Designing an antibody Fv against Bradyrhizobium holo-ACP synthase

The target is holo-ACP synthase, whose residues carry no prefix: MKRRGIRYLERLFTANEIDAGTNRRDAAGFFARRFAAKEACAKALGTGITGRVGWHDIDISTDGLGAPKIALSGGALRRARRLAPKDSKISAHVSFTTARGICLAIVVVEATAVSIERIS

The starting Fv, numbered sequentially along its heavy (H:) and light (L:) chains: VH: EVQLVESGGGLVQPGGSLRLSCATSGFTFSDYDMSWVRQPPGKALEWLGFIEGKLFNYTTEYSASVKGRFSISRDNSQSILYLQMNTLRAEDSATYYCARNFSLLDIIEYWGQGTSVTVSS VL: DIVMTQSPSSLAVSAGEKVTMSCKSSQSLYDSDSKLNKLAWYQQKPGQSPKLLIYWASTRHSGVPDRFTGSGSGTDFTLTINGVQAEDLAVYYCKQSYDGQTFGGGTKLELK

Modelled complex:
């Protein structure tokens, strides 16, 4: 029975996300924010969560200052590269907000041009 | 740094008992599922069982090969994992590893160096 | 109980070659709730304790080199080492965790 609940976490979250959320005072809020962020990221990619852009292709972590970070891999990264101009840098940004028991995540996926300056 | 150090191995007669200890450090011991795995000389690894962390109330599961003879327990205040082995047989001769699971998962992440148990008359 | 069968039992290759080894289970390891195959790969170098390489069939553990790739699903799984190095000499074990936990018999990797 208890292992069945873990299976649902495994479906939605990477092992590192599960490790980061384990035994937190607000574990439910921790995972709810990451769930919202993964949904927002998949929507920003234009697909939603599908067989091509999966839950584990989007990893939500924190930096040393506690700021949320988002990393794309697998199908999510491939999708982002298809949308982006050739030779562009792909980055993704996430922000959380909570008000009146509602958790919102906003994800921006961007492609930026790489400039080459001429040396004279 | 995660450290797992097994001790208590040695020579024991068939039918005897032995308790292995695993001293842990570098992590919040009570939060983690812990496993015991053995390896007879020159042979494959064999999972023996685990004891869950705090979230699942420290319950245990055992492989069929040792169920009823072996018992896993933990002392969360001292960060020590135990394996009580009773009614030992020659086929229980092996290196015994203490191991920490990856978070809540059924994945073994860190392994100790092992302690040797020989069951012989 | 789930039986795990690894093949070959040993193999020898030259440095830089690609190595593929097989792990087969007597039952599907695909868990419909998690959508994951409950299969892990471990490396045990001579005289050392085992080390986690891959979990969930294809996810590399932190610090594991990219040359290690896990694949497969259901009952058939493969570990691939793309460009074997001297430090990869080891016995490789698969382990199922779908129902209880069971290691395979191991595949010993040697250099020619």
């Amino acid at each position: 029975m208890k292992r069945r609940g873990i299976r649902y976490l495994e479906r939605l979250f990477t092992a590192n996300e599960i490790d980061a959320g384990t035994n937190r005072r607000d574990a439910a809020g921790f995972f709810a924010r990451r769930f919202a962020a993964k949904e927002a990221c998949a929507k920003a990619l234009g697909t939603g969560i599908t067989g091509r852009v999966g839950w584990h292709d989007i990893d939500i972590s924190t930096d040393g200052l506690g700021a949320p970070k988002i990393a794309l891999s697998g199908g999510a990264l491939r999708r982002a590269r298809r949308l982006a101009p050739k030779d562009s840098k792909i980055s993704a940004h996430v922000s959380f907000t909570t008000a009146r028991g509602i958790c919102l995540a906003i994800v921006v996926v961007e492609a930026t041009a790489v400039s080459i300056e001429r040396i004279s | 740094e995660v450290q797992l150090v097994e001790s208590g191995g040695g020579l024991v007669q068939p039918g005897g008992s032995l308790r292995l200890s695993c001293a842990t450090s570098g992590f919040t011991f009570s939060d983690y599922d812990m496993s015991w795995v053995r390896q007879p000389p020159g042979k494959a690894l064999e999972w023996l069982g685990f004891i869950e962390g705090k979230l699942f109330n420290y319950t245990t599961e055992y492989s069929a090969s040792v169920k009823g003879r072996f018992s896993i327990s933990r002392d969360n205040s001292q960060s020590i994992l135990y394996l009580q082995m009773n009614t030992l047989r020659a086929e229980d001769s092996a290196t015994y590893y203490c191991a920490r699971n990856f978070s809540l998962l059924d994945i073994i992440e860190y392994w100790g160096q092992g302690t040797s148990v020989t069951v012989s008359s | 109980d789930i039986v795990m069968t690894q093949s070959p039992s040993s193999l020898a290759v030259s440095a830089g070659e690609k190595v593929t080894m097989s792990c087969k289970s007597s039952q599907s390891l695909y868990d419909s709730d998690s959508k994951l195959n409950k299969l892990a790969w471990y490396q045990q170098k001579p005289g050392q304790s085992p080390k986690l390489l891959i979990y969930w069939a294809s996810t590399r553990h932190s610090g594991v080199p990219d040359r290690f790739t896990g694949s497969g699903s259901g009952t058939d799984f493969t570990l691939t080492i793309n460009g074997v190095q001297a430090e990869d000499l080891a016995v490789y074990y698969c382990k199922q965790s779908y129902d209880g936990q069971t290691f395979g018999g191991g595949t010993k990797l040697e250099l020619k």

However plausible they seem, all structures and binding effects here are computed rather than measured.

Design 1. Does the starting Fv bind worse after L:Asp31Glu/L:His61Gln?

Prediction: No, it binds better and becomes the current lead. The longer L:Glu31 keeps aspartate's salt bridge and packing with Arg7, while L:61 has no stable target contact before or after. Elsewhere, H:Phe56 loses a backbone hydrogen bond to Lys2 but meets Arg3, and H:Ser103 gains one to Asp19. Neither mutation can be credited alone.

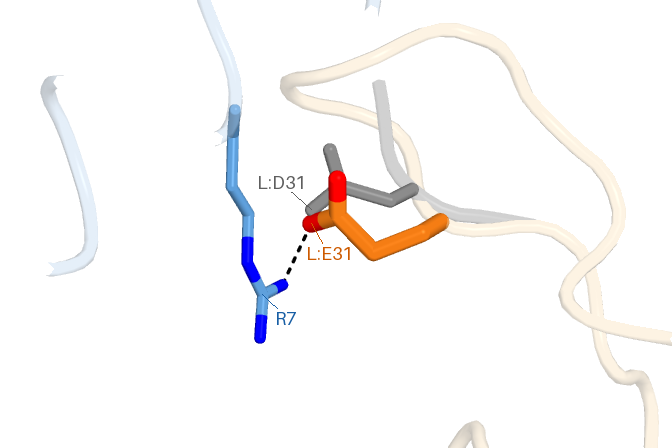
L:Asp31Glu beside Arg7, with the old side chain gray, the new one orange and the target blue. Each close-up shows one of several predicted models, with close polar atoms joined by dashes; the text goes by what most predictions agree on, which may be fewer bonds.

Design 2. Should I prioritize H:Leu104Met/L:Ser34Asp when choosing binders to make?

Prediction: No, binding falls sharply. In the current lead, H:Leu104 rests against Ile6 and Thr22, and L:Ser34 against Arg7. The variant cannot be placed reliably on the target, so its contacts offer no explanation.

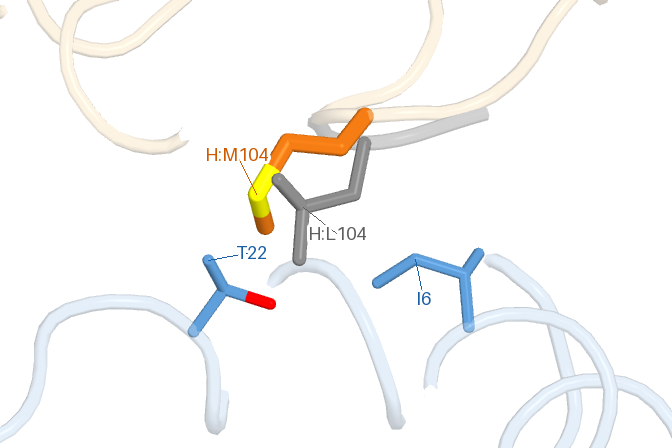
H:Leu104Met overlaid on the lead's pose, with Ile6 and Thr22.

Design 3. Is binding worse or better with H:Phe102Asn/L:Leu36Asp?

Prediction: Much worse, with no dependable complex. H:Phe102 covers Ala15 and Asp19 in the lead, and L:Leu36 touches Glu10 and His56. Both replacements give up hydrophobic surface, and Glu10 may also repel the new aspartate.

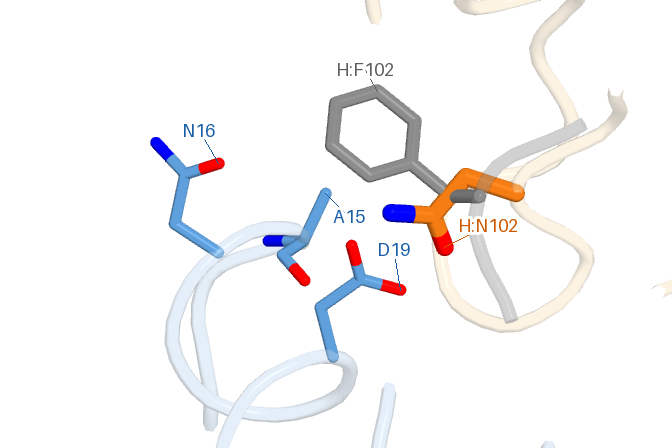
H:Phe102Asn overlaid on the lead's pose, with Ala15, Asn16 and Asp19.

Design 4. Is L:Lys38Arg/L:Trp56Tyr worth synthesizing for tighter binding?

Prediction: No, it probably binds far worse, and its position is unresolved. L:Lys38 forms a salt bridge with Glu10 near Arg7, while L:Trp56 spans Glu10, Thr14, Ala15 and His56. Although both changes are conservative, arginine may fit poorly, or tyrosine may cover too little.

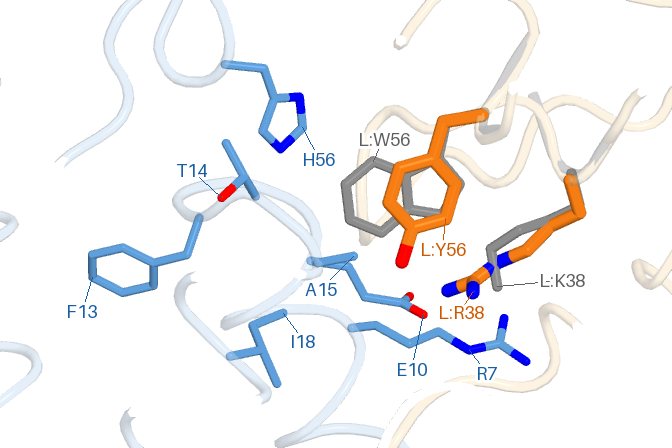
L:Lys38Arg/L:Trp56Tyr overlaid on the lead's pose, with Arg7, Glu10, Thr14, Ala15 and His56.

Design 5. If the current lead acquires H:Leu104Ser, which way does binding move?

Prediction: Steeply downward, most likely, leaving no credible bound arrangement. This single change suggests that leucine's hydrophobic contact with Ile6 and Thr22 matters, and that small, polar serine cannot replace it.

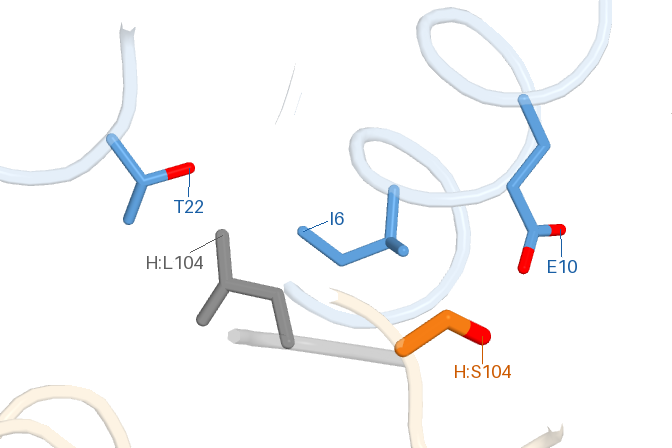
H:Leu104Ser overlaid on the lead's pose, with Ile6, Glu10 and Thr22.

Design 6. Does H:Glu109Ala make a worse binder than the current lead?

Prediction: No, it binds better and is carried forward. H:Glu109, in CDR-H3, lies near the similarly negative Asp19. Alanine makes no lasting target contact, so the gain plausibly comes from relieving repulsion. Other contacts shift too: H:Leu55 engages Lys2, and Glu10 now lies near L:Glu31 instead of H:Asp106.

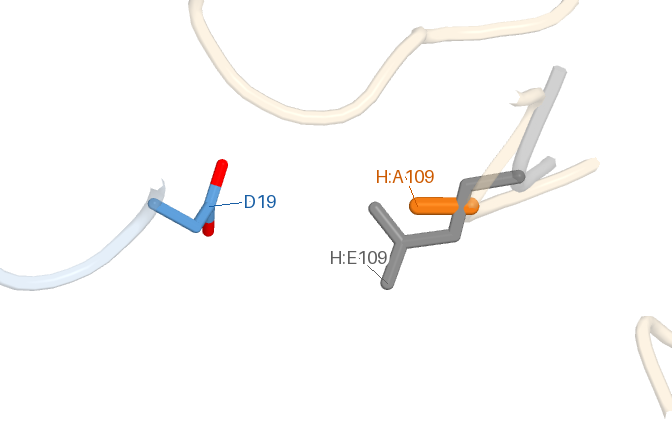
H:Glu109Ala beside Asp19.

Design 7. Does H:Asp31Leu/H:Phe56Tyr deserve priority?

Prediction: Not particularly; binding is about the same, and the lead stays. H:31, in CDR-H1, touches Asn23 with either side chain. In CDR-H2, tyrosine keeps phenylalanine's contact with Arg3 but loses Lys2 and Ile6. A new salt bridge from H:Asp33 to Arg3 may compensate.

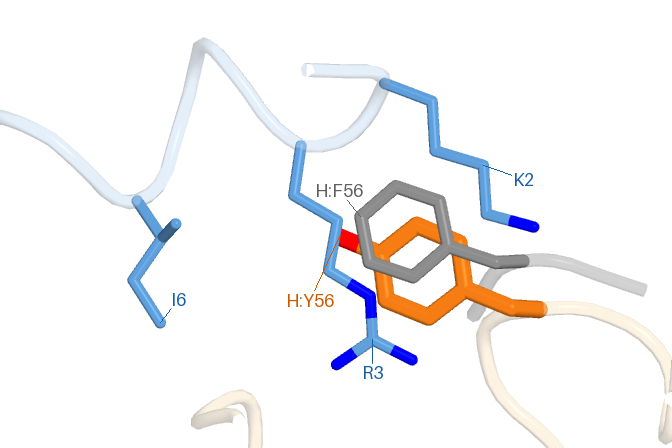
H:Phe56Tyr with Lys2, Arg3 and Ile6.

Design 8. Does H:Phe102Leu/L:Tyr55Phe make binding worse or better?

Prediction: Far worse, without a trustworthy placement. H:Phe102 lies across Ala15, Asn16 and Asp19, and the framework residue L:Tyr55 touches Ala15 and hydrogen-bonds to its backbone. The pair removes a ring from the first and a hydroxyl from the second; either loss could be responsible.

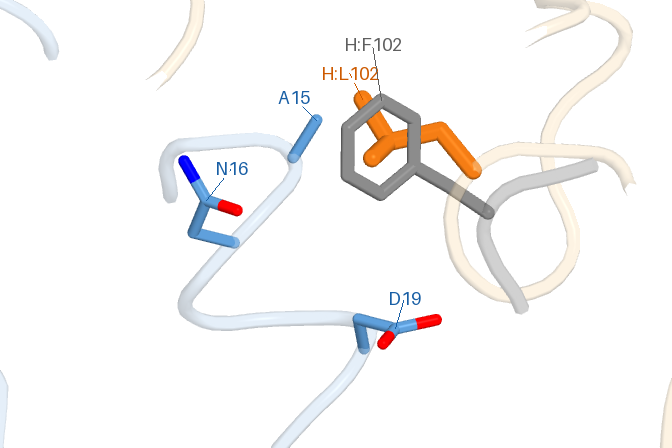
H:Phe102Leu overlaid on the lead's pose, with Ala15, Asn16 and Asp19.

Design 9. If I want tighter binding, is H:Leu104Ile/L:Tyr55Arg worth making?

Prediction: No, it probably binds much worse, and no convincing complex emerges. Isoleucine branches closer to the backbone than leucine and may fit Ile6 and Thr22 less well. Flexible, charged arginine may also fail to reproduce tyrosine's hold on Ala15.

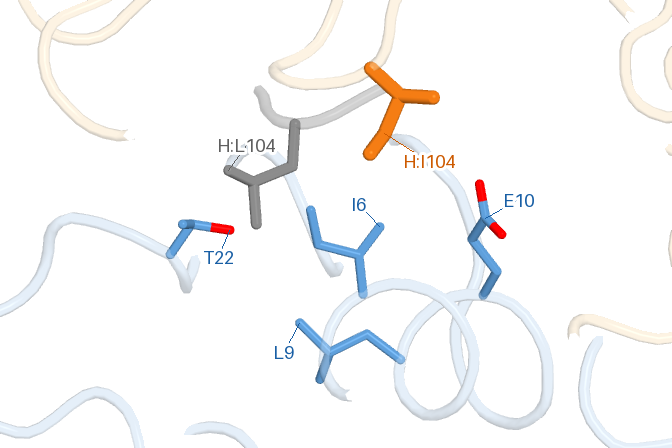
H:Leu104Ile overlaid on the lead's pose, with Ile6, Leu9, Glu10 and Thr22.

Design 10. Where would binding go if the current lead took on H:Arg100Trp?

Prediction: Far downward, most likely, with the bound geometry uncertain. H:Arg100, in CDR-H3, forms a salt bridge with Asp19. Neutral tryptophan cannot supply that pairing, and its bulk may disturb the loop.

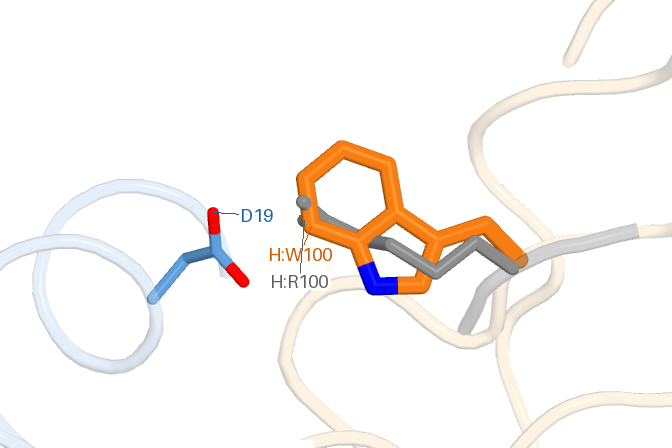
H:Arg100Trp overlaid on the lead's pose, with Asp19.

Design 11. Is the Fv a worse binder after H:Leu105Pro/L:Ser34Asn?

Prediction: Yes, it binds worse than the current lead. H:Leu105 nestles among Glu10, Ala15 and Ile18, whereas proline meets Arg3 instead, and neighboring H:Leu104 loses Thr22. Proline may reshape CDR-H3, at a cost that new contacts, including a hydrogen bond from L:Asn34 to Glu10, do not repay.

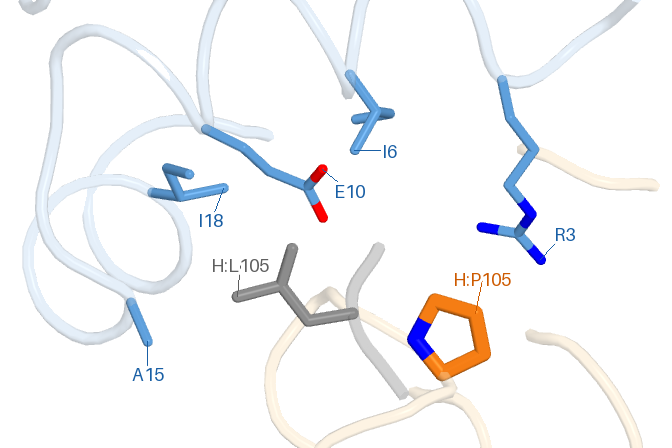
H:Leu105Pro with Arg3, Ile6, Glu10, Ala15 and Ile18.

Design 12. Should L:Ser62Val be high on my list to make?

Prediction: There is no particular reason; binding is essentially unchanged, so the lead stands. This CDR-L2 serine only grazes Asn16, and valine merely brushes Asn16 and Asp59. The position seems too peripheral for the swap to matter.

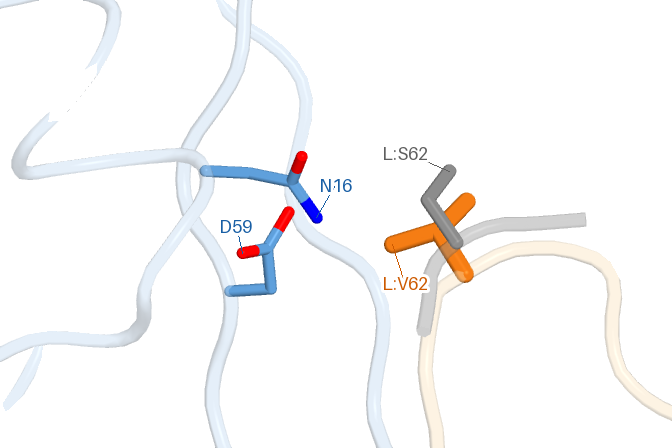
L:Ser62Val with Asn16 and Asp59.

Design 13. Is the target bound worse or better with H:Phe102Ser/L:Leu36Ile?

Prediction: Much worse, and the Fv finds no reliable position. Serine probably cannot cover Ala15, Asn16 and Asp19 as phenylalanine does, while isoleucine may alter the fit against Glu10 and His56. Their effects cannot be separated.

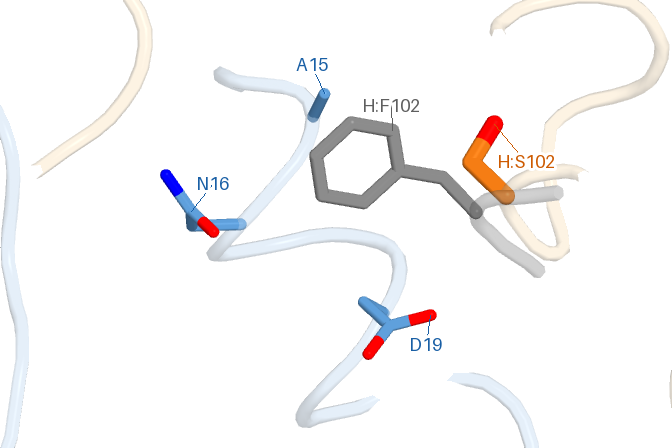
H:Phe102Ser overlaid on the lead's pose, with Ala15, Asn16 and Asp19.

Design 14. Is L:Leu36Phe worth synthesizing to strengthen binding?

Prediction: No, it probably binds far worse, with no well-defined complex. Phenylalanine is hydrophobic too, so the space against Glu10 and His56 appears to require leucine's size and shape at this CDR-L1 position.

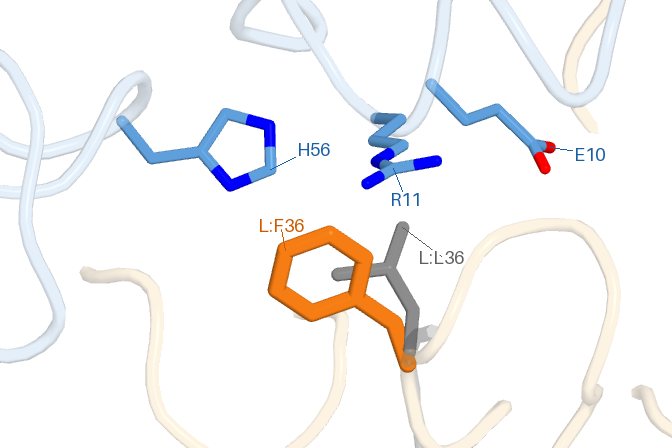
L:Leu36Phe overlaid on the lead's pose, with Glu10, Arg11 and His56.

Design 15. Suppose the current lead gains H:Ser103Thr/L:Tyr55Thr: which way does binding move?

Prediction: Sharply downward, most likely, with its placement in doubt. H:Ser103 makes a backbone hydrogen bond with Asp19 and also hydrogen-bonds to Asn23. Threonine's extra methyl may crowd that spot, while at L:55 threonine is probably too short to reach Ala15 as tyrosine does.

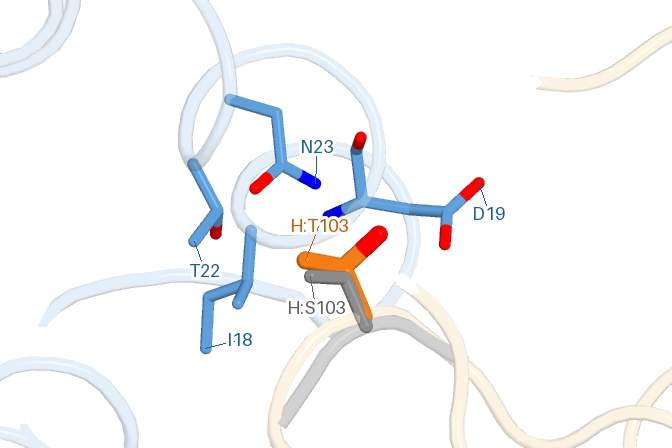
H:Ser103Thr overlaid on the lead's pose, with Ile18, Asp19, Thr22 and Asn23.

Design 16. Does H:Asn101Met/H:Asp106Lys bind worse than the current lead?

Prediction: No, it binds better, and both mutations are kept. H:101 only skims Asp19 before and after. H:Asp106 has no persistent contact, and its replacement sits near the similarly positive Arg3, so the direct contacts do not explain the gain. It may be indirect: H:Ser103 now meets Thr22, H:Leu104 reaches Ile18, and H:Leu55 moves from Lys2 to Met1.

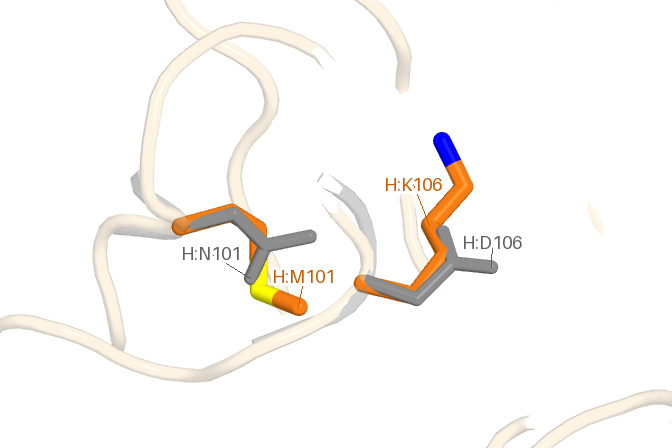
H:Asn101Met/H:Asp106Lys, with no target residue close enough to be drawn.

Design 16 is the best overall, combining L:Asp31Glu/L:His61Gln, H:Glu109Ala and H:Asn101Met/H:Asp106Lys. It is predicted to bind far better than the start, although confidence in its modelled interface is only moderate.

Its sequence: VH: EVQLVESGGGLVQPGGSLRLSCATSGFTFSDYDMSWVRQPPGKALEWLGFIEGKLFNYTTEYSASVKGRFSISRDNSQSILYLQMNTLRAEDSATYYCARMFSLLKIIAYWGQGTSVTVSS VL: DIVMTQSPSSLAVSAGEKVTMSCKSSQSLYESDSKLNKLAWYQQKPGQSPKLLIYWASTRQSGVPDRFTGSGSGTDFTLTINGVQAEDLAVYYCKQSYDGQTFGGGTKLELK

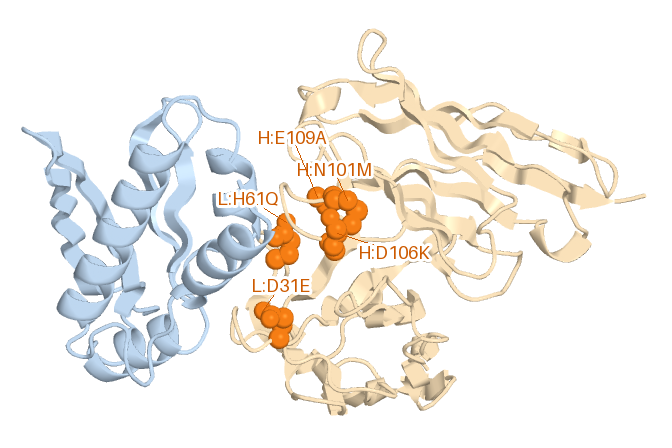
The whole final complex, with the target pale blue, the binder pale orange and side chains that differ from the start as orange spheres.

The predictions favor an interface carried by CDR-H3 and the light chain against the target's surface from Ile6 to Asn23. They favor leucine at H:104 against Ile6, Ile18 and Thr22, leucine at L:36 against Glu10 and His56, and positive H:Arg100 opposite Asp19, each supported by a single mutation. Paired mutations suggest, less firmly, keeping aromatic H:Phe102 and L:Trp56, hydrophobic H:Leu105, hydrogen-bonding H:Ser103 and L:Tyr55, and positive L:Lys38 opposite Glu10. Either acidic residue at L:31 pairs with Arg7.

The predicted gains come from changes around this core, most clearly the removal of a negative charge near Asp19. The predictions argue against shrinking, enlarging or reshaping the core side chains, even through substitutions that look conservative.